# Fitting a Helical Minibinder to an Ig-like Domain

A surface that mixes greasy and charged groups poses a chemical problem: a binder must cover the former without stripping water from the latter and leaving them unpaired. The target here, an Ig-like domain-containing protein from Percomorphaceae, presents such a mixture.

Target sequence, possibly a single domain: PDTSCLMRFLLLFLSDHTFVGRTGEDVTLSCKYDITYYKALSVCWGRGQIPVSGCGNQLISTDGHKVKEETRVSSRYKLLGRLGDGDVSLTILNISETDAGRYACRVDIPGWFNDDKHHFILIVERGEKLLF

Starting binder, 70 residues long: NKEIIKKIVKIKMKSQIDEARERQDESKYVEKKGTKKQKKKFKIIDKIADKKFKIIMKILIKILKELKNQ

The predicted pose of the binder on its target:
Amino acid sequence: PDTSCLMRFLLLFLSDHTFVGRTGEDVTLSCKYDITYYKALSVCWGRGQIPVSGCGNQLISTDGHKVKEETRVSSRYKLLGRLGDGDVSLTILNISETDAGRYACRVDIPGWFNDDKHHFILIVERGEKLLF
Amino acid sequence: NKEIIKKIVKIKMKSQIDEARERQDESKYVEKKGTKKQKKKFKIIDKIADKKFKIIMKILIKILKELKNQ
Repeated sequence: PDTSCLMRFLLLFLSDHTFVGRTGEDVTLSCKYDITYYKALSVCWGRGQIPVSGCGNQLISTDGHKVKEETRVSSRYKLLGRLGDGDVSLTILNISETDAGRYACRVDIPGWFNDDKHHFILIVERGEKLLF
Repeated sequence: NKEIIKKIVKIKMKSQIDEARERQDESKYVEKKGTKKQKKKFKIIDKIADKKFKIIMKILIKILKELKNQ
């Protein structure tokens, strides 16, 4: 393979599960599960280190049919995907530098220690004026 | 941009290490509290994750070295 293809592959590799947003923008961390196979499952989003069970610092969750509003810790956290399609992607509105860090999507698959966990990194760049 | 790529690589390396530590914590819990069936399942999952971790870290280290030598 030529050097251009290798460089493109490496850049795609680096962008995998790593999201870059600018302060003030909305960002979406993609997470999906096979709802056709599993049917509706509970899913939670957590921040930072994920514990043995649950999501730790939990941001929002769903029962697979609707958002569990009592679990939403900020109006800035939204699940805007079609839950019926297994799309449990997290949208964070109006991001700031304090939003940078590790996130996890945890799909509660029946059975002990059977959960499917997806990890993400959010990098936040400052606004463009003086820094660009 | 070389500087931005370098930053992303370092952050991804740290994230990979943190994920590996989380898997180690789960493995310890499963070893102490898991049934025979659960231990067997976790062994397979842990083996696959370890191979993936090693490959990802090798790639990240190589990218960082290439950027350093340019």

All structures and outcomes come from computed models and their interface scores, not from experiment. Each variant applies swaps to the incumbent, the best binder so far.

## 1. Ser15→Ala and Glu22→Asp

This variant is inferior to the starting design by the score. Originally, binder Ser15 rests on target Ile121, while binder Glu22 pairs with target Arg102 and hydrogen-bonds to the Ile50 backbone. Smaller side chains may miss these partners, but the variant cannot be placed reliably.

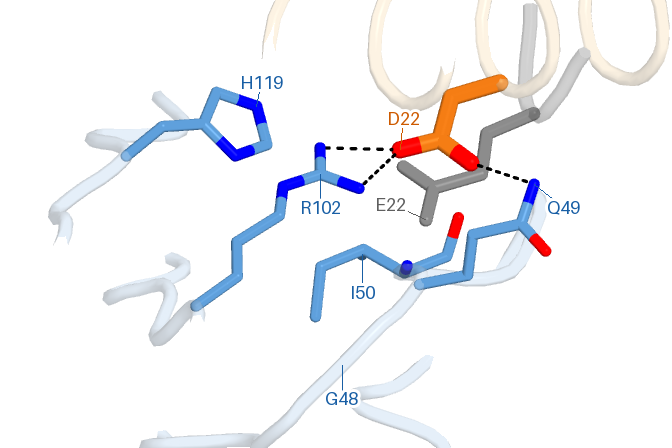
Glu22→Asp, old side chain gray and new orange, with target Ile50, Arg102 and His119 in blue. Dashes in these pictures mark polar contacts in a single prediction; some don't hold up in repeat predictions, and the text doesn't count them.

## 2. Tyr29→Leu and Gly34→Arg

By the score, this pair is inferior. Binder Tyr29 lies against target Val52, Trp112 and Phe113, and the binder's loop residue Gly34 grazes that tryptophan. Leucine may cover the aromatic patch less well, though the new geometry is uncertain.

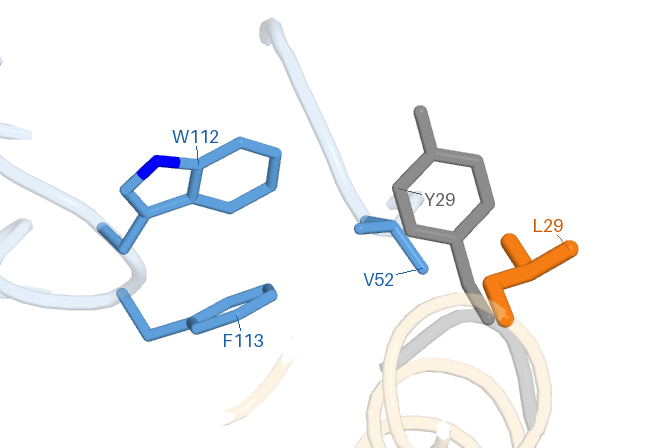
Tyr29→Leu with target Val52, Trp112 and Phe113.

## 3. Ile8→Lys and Lys41→Arg

These swaps give an inferior score. Binder position 8 loses its packing against target Ile123, and position 41 its hydrogen bond to target Asn114. Lysine plausibly suits a nonpolar contact poorly, but either loss could matter.

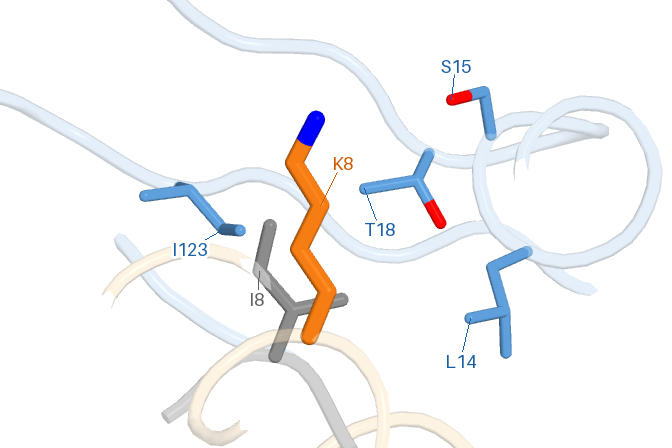
Ile8→Lys with target Leu14, Ser15 and Ile123.

## 4. Glu22→Ser and Tyr29→His

The variant is far inferior by the score. Serine cannot form the salt bridge to target Arg102, and histidine offers target Trp112 and Phe113 a smaller ring. With no dependable model of the complex, both explanations remain inferences.

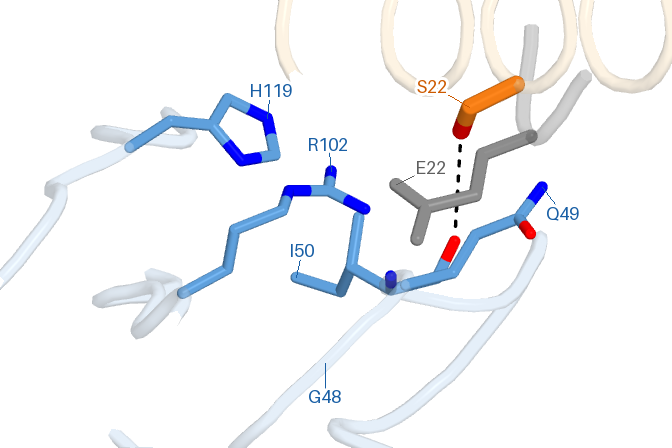
Glu22→Ser with target Gln49, Ile50 and Arg102.

## 5. Lys12→Pro and Glu22→Met

Here the score is inferior by a wide margin, and no trustworthy placement emerges. Binder Lys12 had touched target Leu14 and Ile121 and hydrogen-bonded to target Asp16 and Thr18. Proline probably distorts the first helix, while methionine removes the charge facing target Arg102.

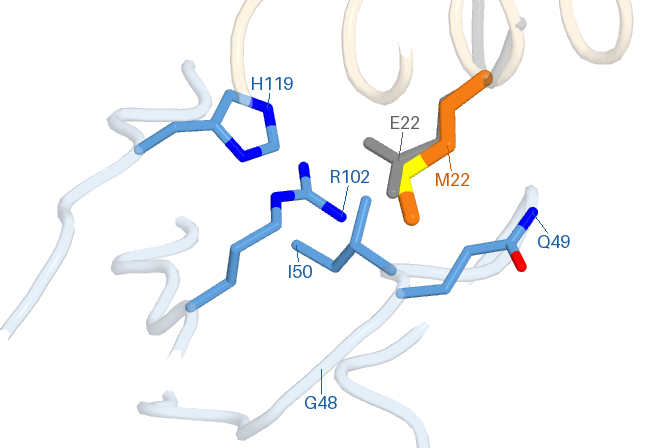
Glu22→Met, laid onto the earlier design's pose, with target Ile50 and Arg102.

## 6. Glu19→Gly and Asp50→Gln

This variant is far superior by the score and becomes the incumbent. Binder Glu19 had leaned on target His119, whereas glycine only brushes target Arg102. Binder position 50 has no lasting contact before or after.

The binder shifts: its Ile5 and Ile8 reach target Met7 and Leu11, and its Lys7 pairs with target Glu97, while some packing on target Leu14 and Ile121 disappears. Removing a side chain may permit this resettling, but neither swap is tested alone.

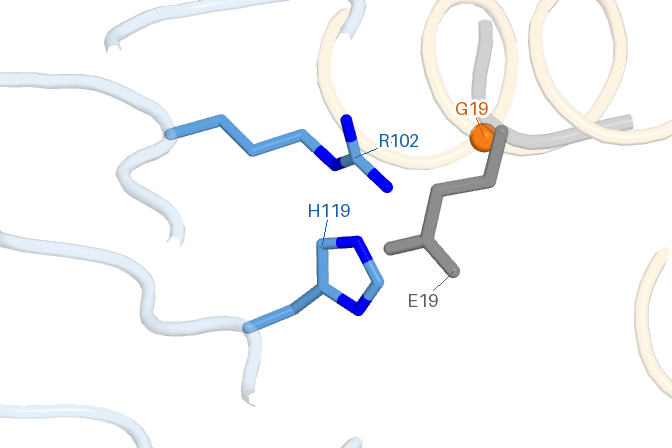
Glu19→Gly with target Arg102 and His119.

## 7. Ile5→Thr and Glu26→Leu

Against the new incumbent, the score is greatly inferior. Binder position 5 gives up target Ser4 and Met7, and position 26 trades a salt bridge with target Lys117 for packing on target Val52 and Phe113. The added nonpolar contact apparently fails to repay the losses.

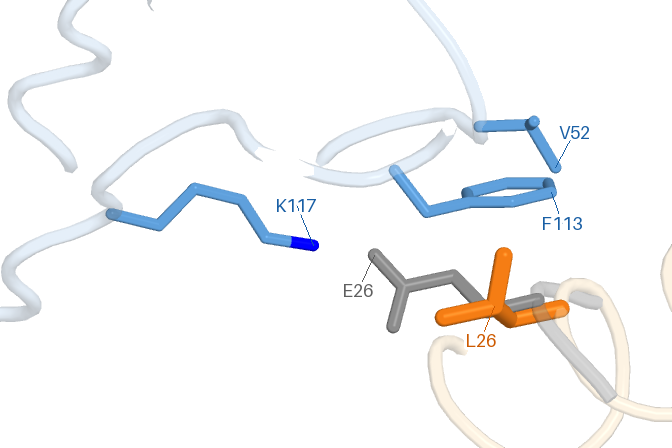
Glu26→Leu with target Val52, Phe113 and Lys117.

## 8. Glu22→Asp

On its own, this swap is far inferior by the score. In the incumbent, Glu22 bridges target Arg102 and Lys117 and hydrogen-bonds to target His119 and the Ile50 backbone. Aspartate keeps the charge but is one methylene shorter, and yields no reliable complex. Reach therefore seems essential in this polar cluster.

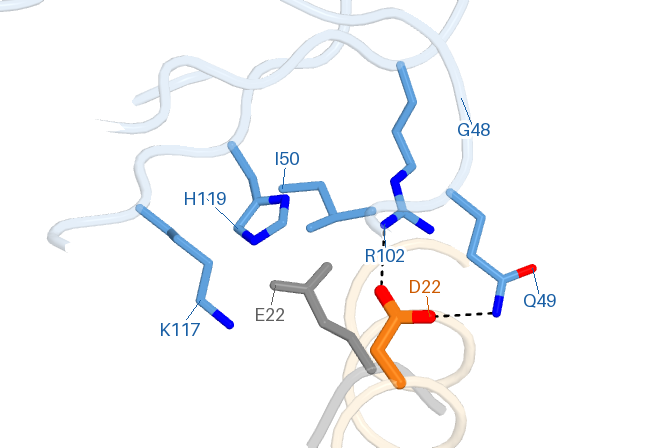
Glu22→Asp with target Ile50, Arg102, Lys117 and His119.

## 9. Asp18→Asn and Glu22→Leu

The score marks this pair as far inferior. Binder Asp18 had sat against target Gly48, Gln49 and Arg102, a helical turn from binder Glu22. Removing both charges probably leaves the target's basic groups poorly compensated, although the variant's placement is unresolved.

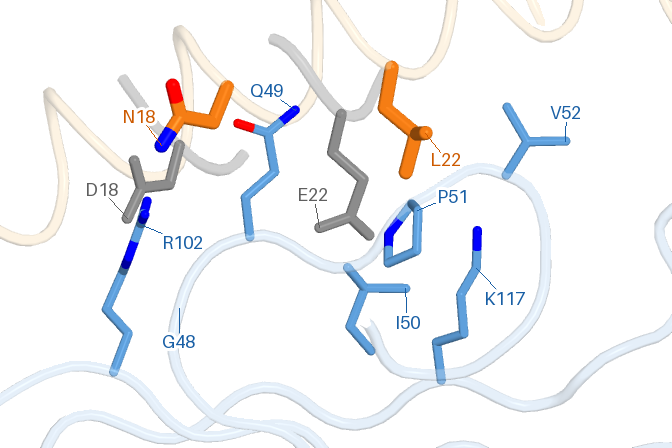
Glu22→Leu and Asp18→Asn with target Gln49, Arg102 and Lys117.

## 10. Ile4→Phe and Lys7→Arg

The result is superior by the score, and both swaps carry forward. Where binder Ile4 only skimmed target Arg8, phenylalanine lies against target Ile123 and Glu125. Binder Arg7 keeps the salt bridge to target Glu97 and adds a hydrogen bond to the backbone of target Val124. The broader ring, arginine's extra donors or both may help.

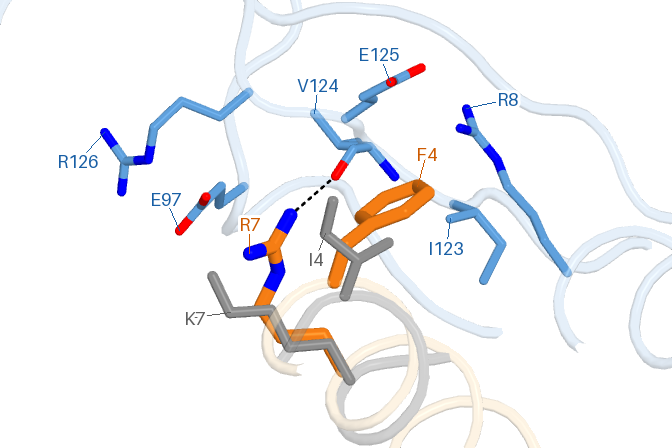
Lys7→Arg and Ile4→Phe with target Glu97, Ile123, Val124 and Glu125.

## 11. Ile5→Tyr and Ser15→Trp

This variant proves greatly inferior by the score. Tyrosine moves from target Ser4 and Met7 to Leu11, and tryptophan leaves target Arg102 for His17 and His119 while keeping Ile121. Binder Phe4 and Ile8 both lose target Ile123, suggesting that the added bulk displaces the helix.

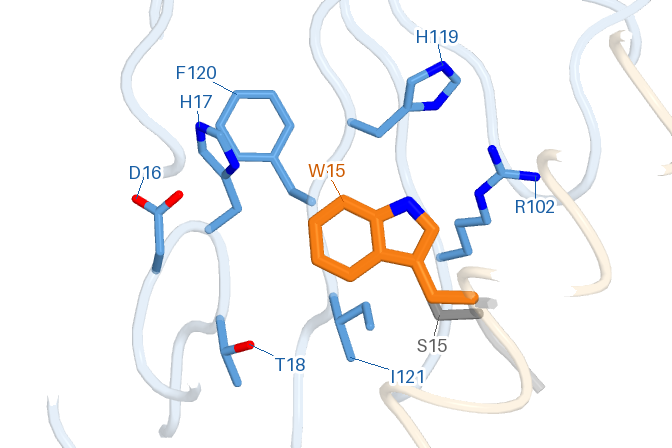
Ser15→Trp with target His17, Arg102, His119 and Ile121.

## 12. Phe4→Tyr

The score is essentially unchanged, so the incumbent stays. Tyrosine gains a hydrogen bond to target Glu125 but packs against target Arg8 in place of Ile123, apparently an even exchange.

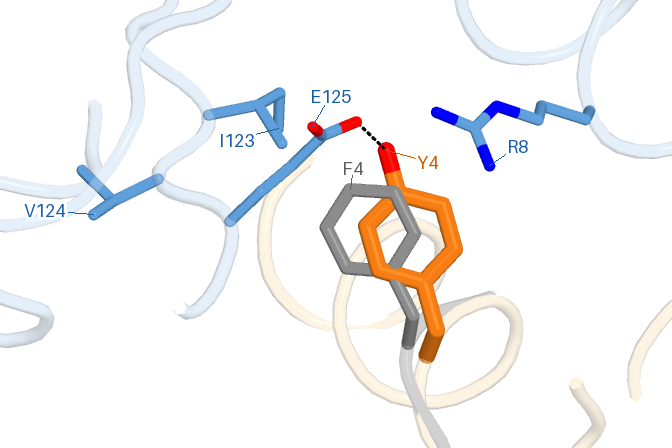
Phe4→Tyr with target Arg8, Ile123 and Glu125.

## 13. Phe42→Ile

This swap scores about level with the incumbent and is not kept. Neither side chain holds a persistent target contact in this arrangement, which may explain the tolerance.

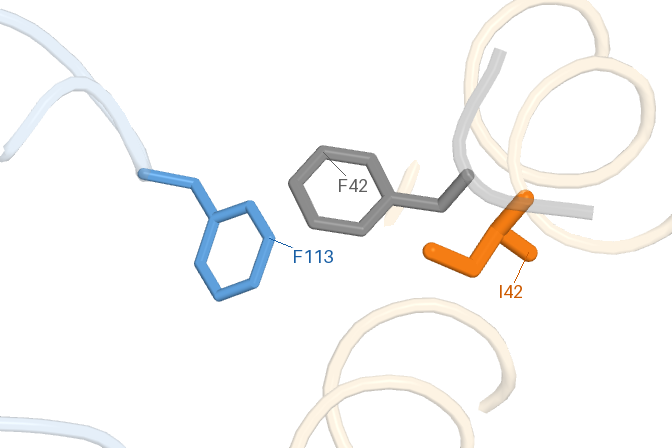
Phe42→Ile with target Phe113.

## 14. Phe4→Gln and Ser15→Thr

Together these swaps are far inferior by the score. Glutamine hydrogen-bonds to target Glu125 but lacks the ring's packing, while threonine retains serine's contacts with target Arg102 and Ile121. The lost ring is a plausible cause, though threonine's branching could also strain the helix.

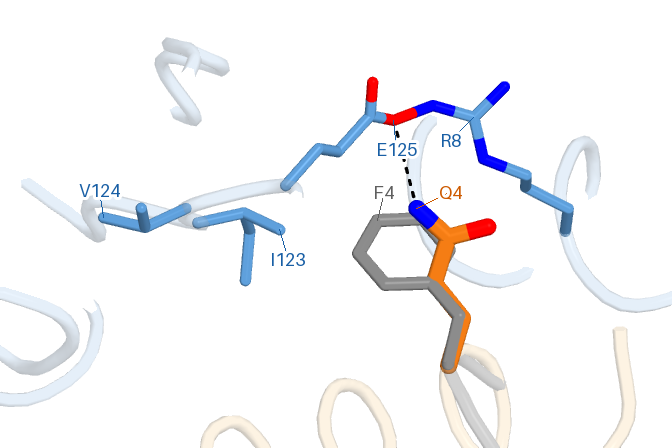
Phe4→Gln with target Ile123 and Glu125.

## 15. Phe4→Tyr and Asp18→Asn

A far inferior score follows. Binder position 18 moves from target Gly48 and Gln49 to Arg102, and binder Glu22 loses its salt bridge to target Lys117. Because Phe4→Tyr alone is neutral, suspicion falls on Asp18→Asn, which, at least in this combination, seems to disturb the polar cluster.

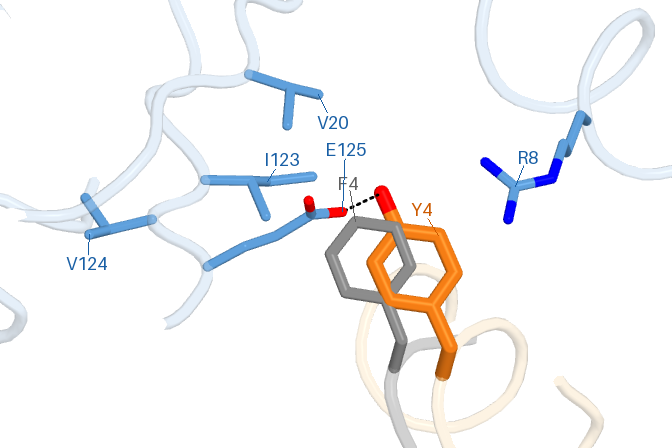
Phe4→Tyr with target Arg8, Val20 and Glu125.

## 16. Phe42→Met and Leu67→Tyr

By the score this is roughly a tie, and the incumbent remains. Methionine gains contact with target Phe113, while tyrosine loses the leucine's contact with target Met7. The effects may cancel, or both may be small.

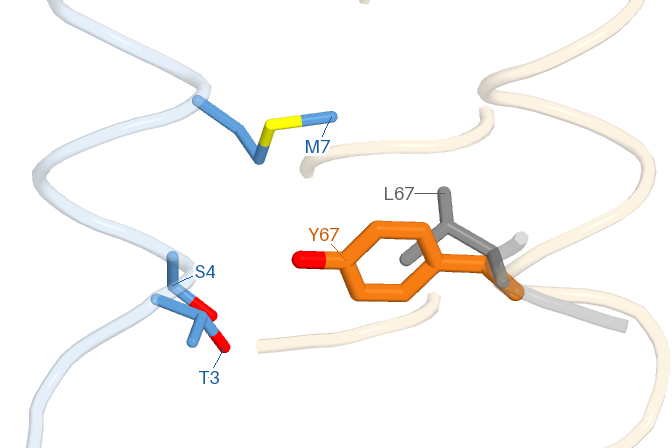
Leu67→Tyr with target Thr3, Ser4 and Met7.

## 17. Glu22→Arg and Glu66→Leu

The variant is inferior by a large margin in score, with no credible docked arrangement. Arginine would bring positive charge toward target Arg102 and Lys117, so repulsion is likely. Replacing binder Glu66, which touched target Met7, may also contribute.

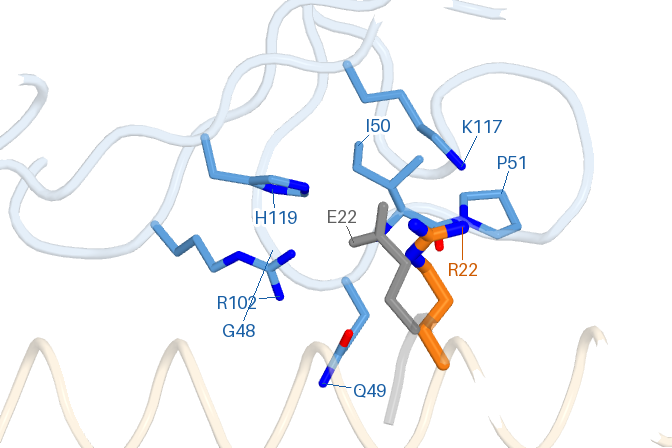
Glu22→Arg with target Arg102, Lys117 and His119.

## 18. Lys12→Leu

This single swap is superior by the score and is kept. Lysine had contacted target Leu11 and hydrogen-bonded to its backbone and to target Ser15 and Thr18. Leucine instead nestles among target Leu10, Leu14 and Ile121. The binder shifts, bringing its Ile8 onto target Met7 and its Ile11 onto target Ala100. Nonpolar burial here appears to outweigh the lost hydrogen bonds.

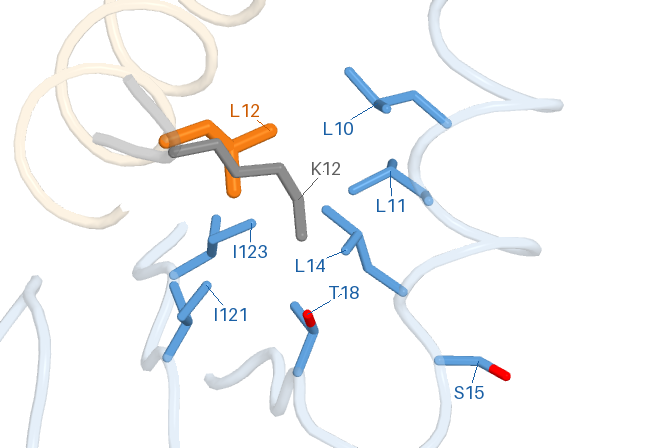
Lys12→Leu with target Leu10, Leu14 and Ile121.

## What the target asks of a binder

The best design carries Ile4→Phe, Lys7→Arg, Lys12→Leu, Glu19→Gly and Asp50→Gln. It is far superior to the start by the score, and its interface is predicted with confidence.

Final sequence: NKEFIKRIVKILMKSQIDGARERQDESKYVEKKGTKKQKKKFKIIDKIAQKKFKIIMKILIKILKELKNQ

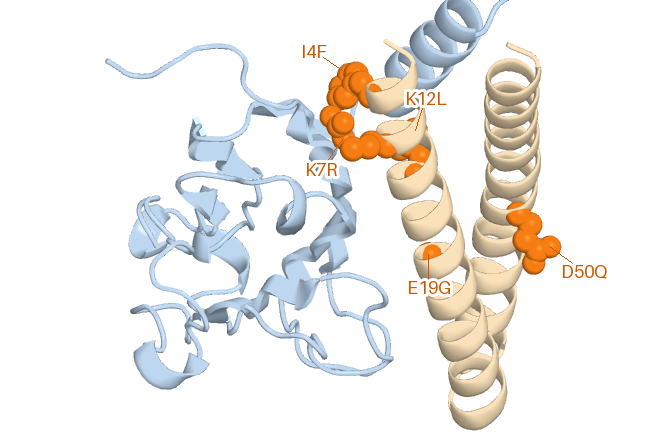
The final complex, target pale blue and binder pale orange, with side chains that differ from the start as orange spheres.

The predictions favor a polar anchor flanked by nonpolar packing. Binder position 22 calls for glutamate, which reaches target Ile50, Arg102, Lys117 and His119; every variant replacing it is inferior. Binder Asp18 and Glu26 appear worth keeping beside it.

On one flank, the models favor an aromatic ring at binder position 4, arginine at 7 facing target Glu97, isoleucine at 8 and leucine at 12. On the other, binder Tyr29 covers target Val52 and Trp112. The binder's second helix lays Ile56, Ile59, Leu60 and Ile63 along the target's greasy helix, while binder position 42 tolerates other nonpolar residues. Binder Gly19 and Gln50 are supported only as a pair.

The predictions argue most strongly against shortening, neutralizing or reversing the charge of binder Glu22. Paired swaps also caution against charge at binder position 8, proline at 12 and bulk at 15.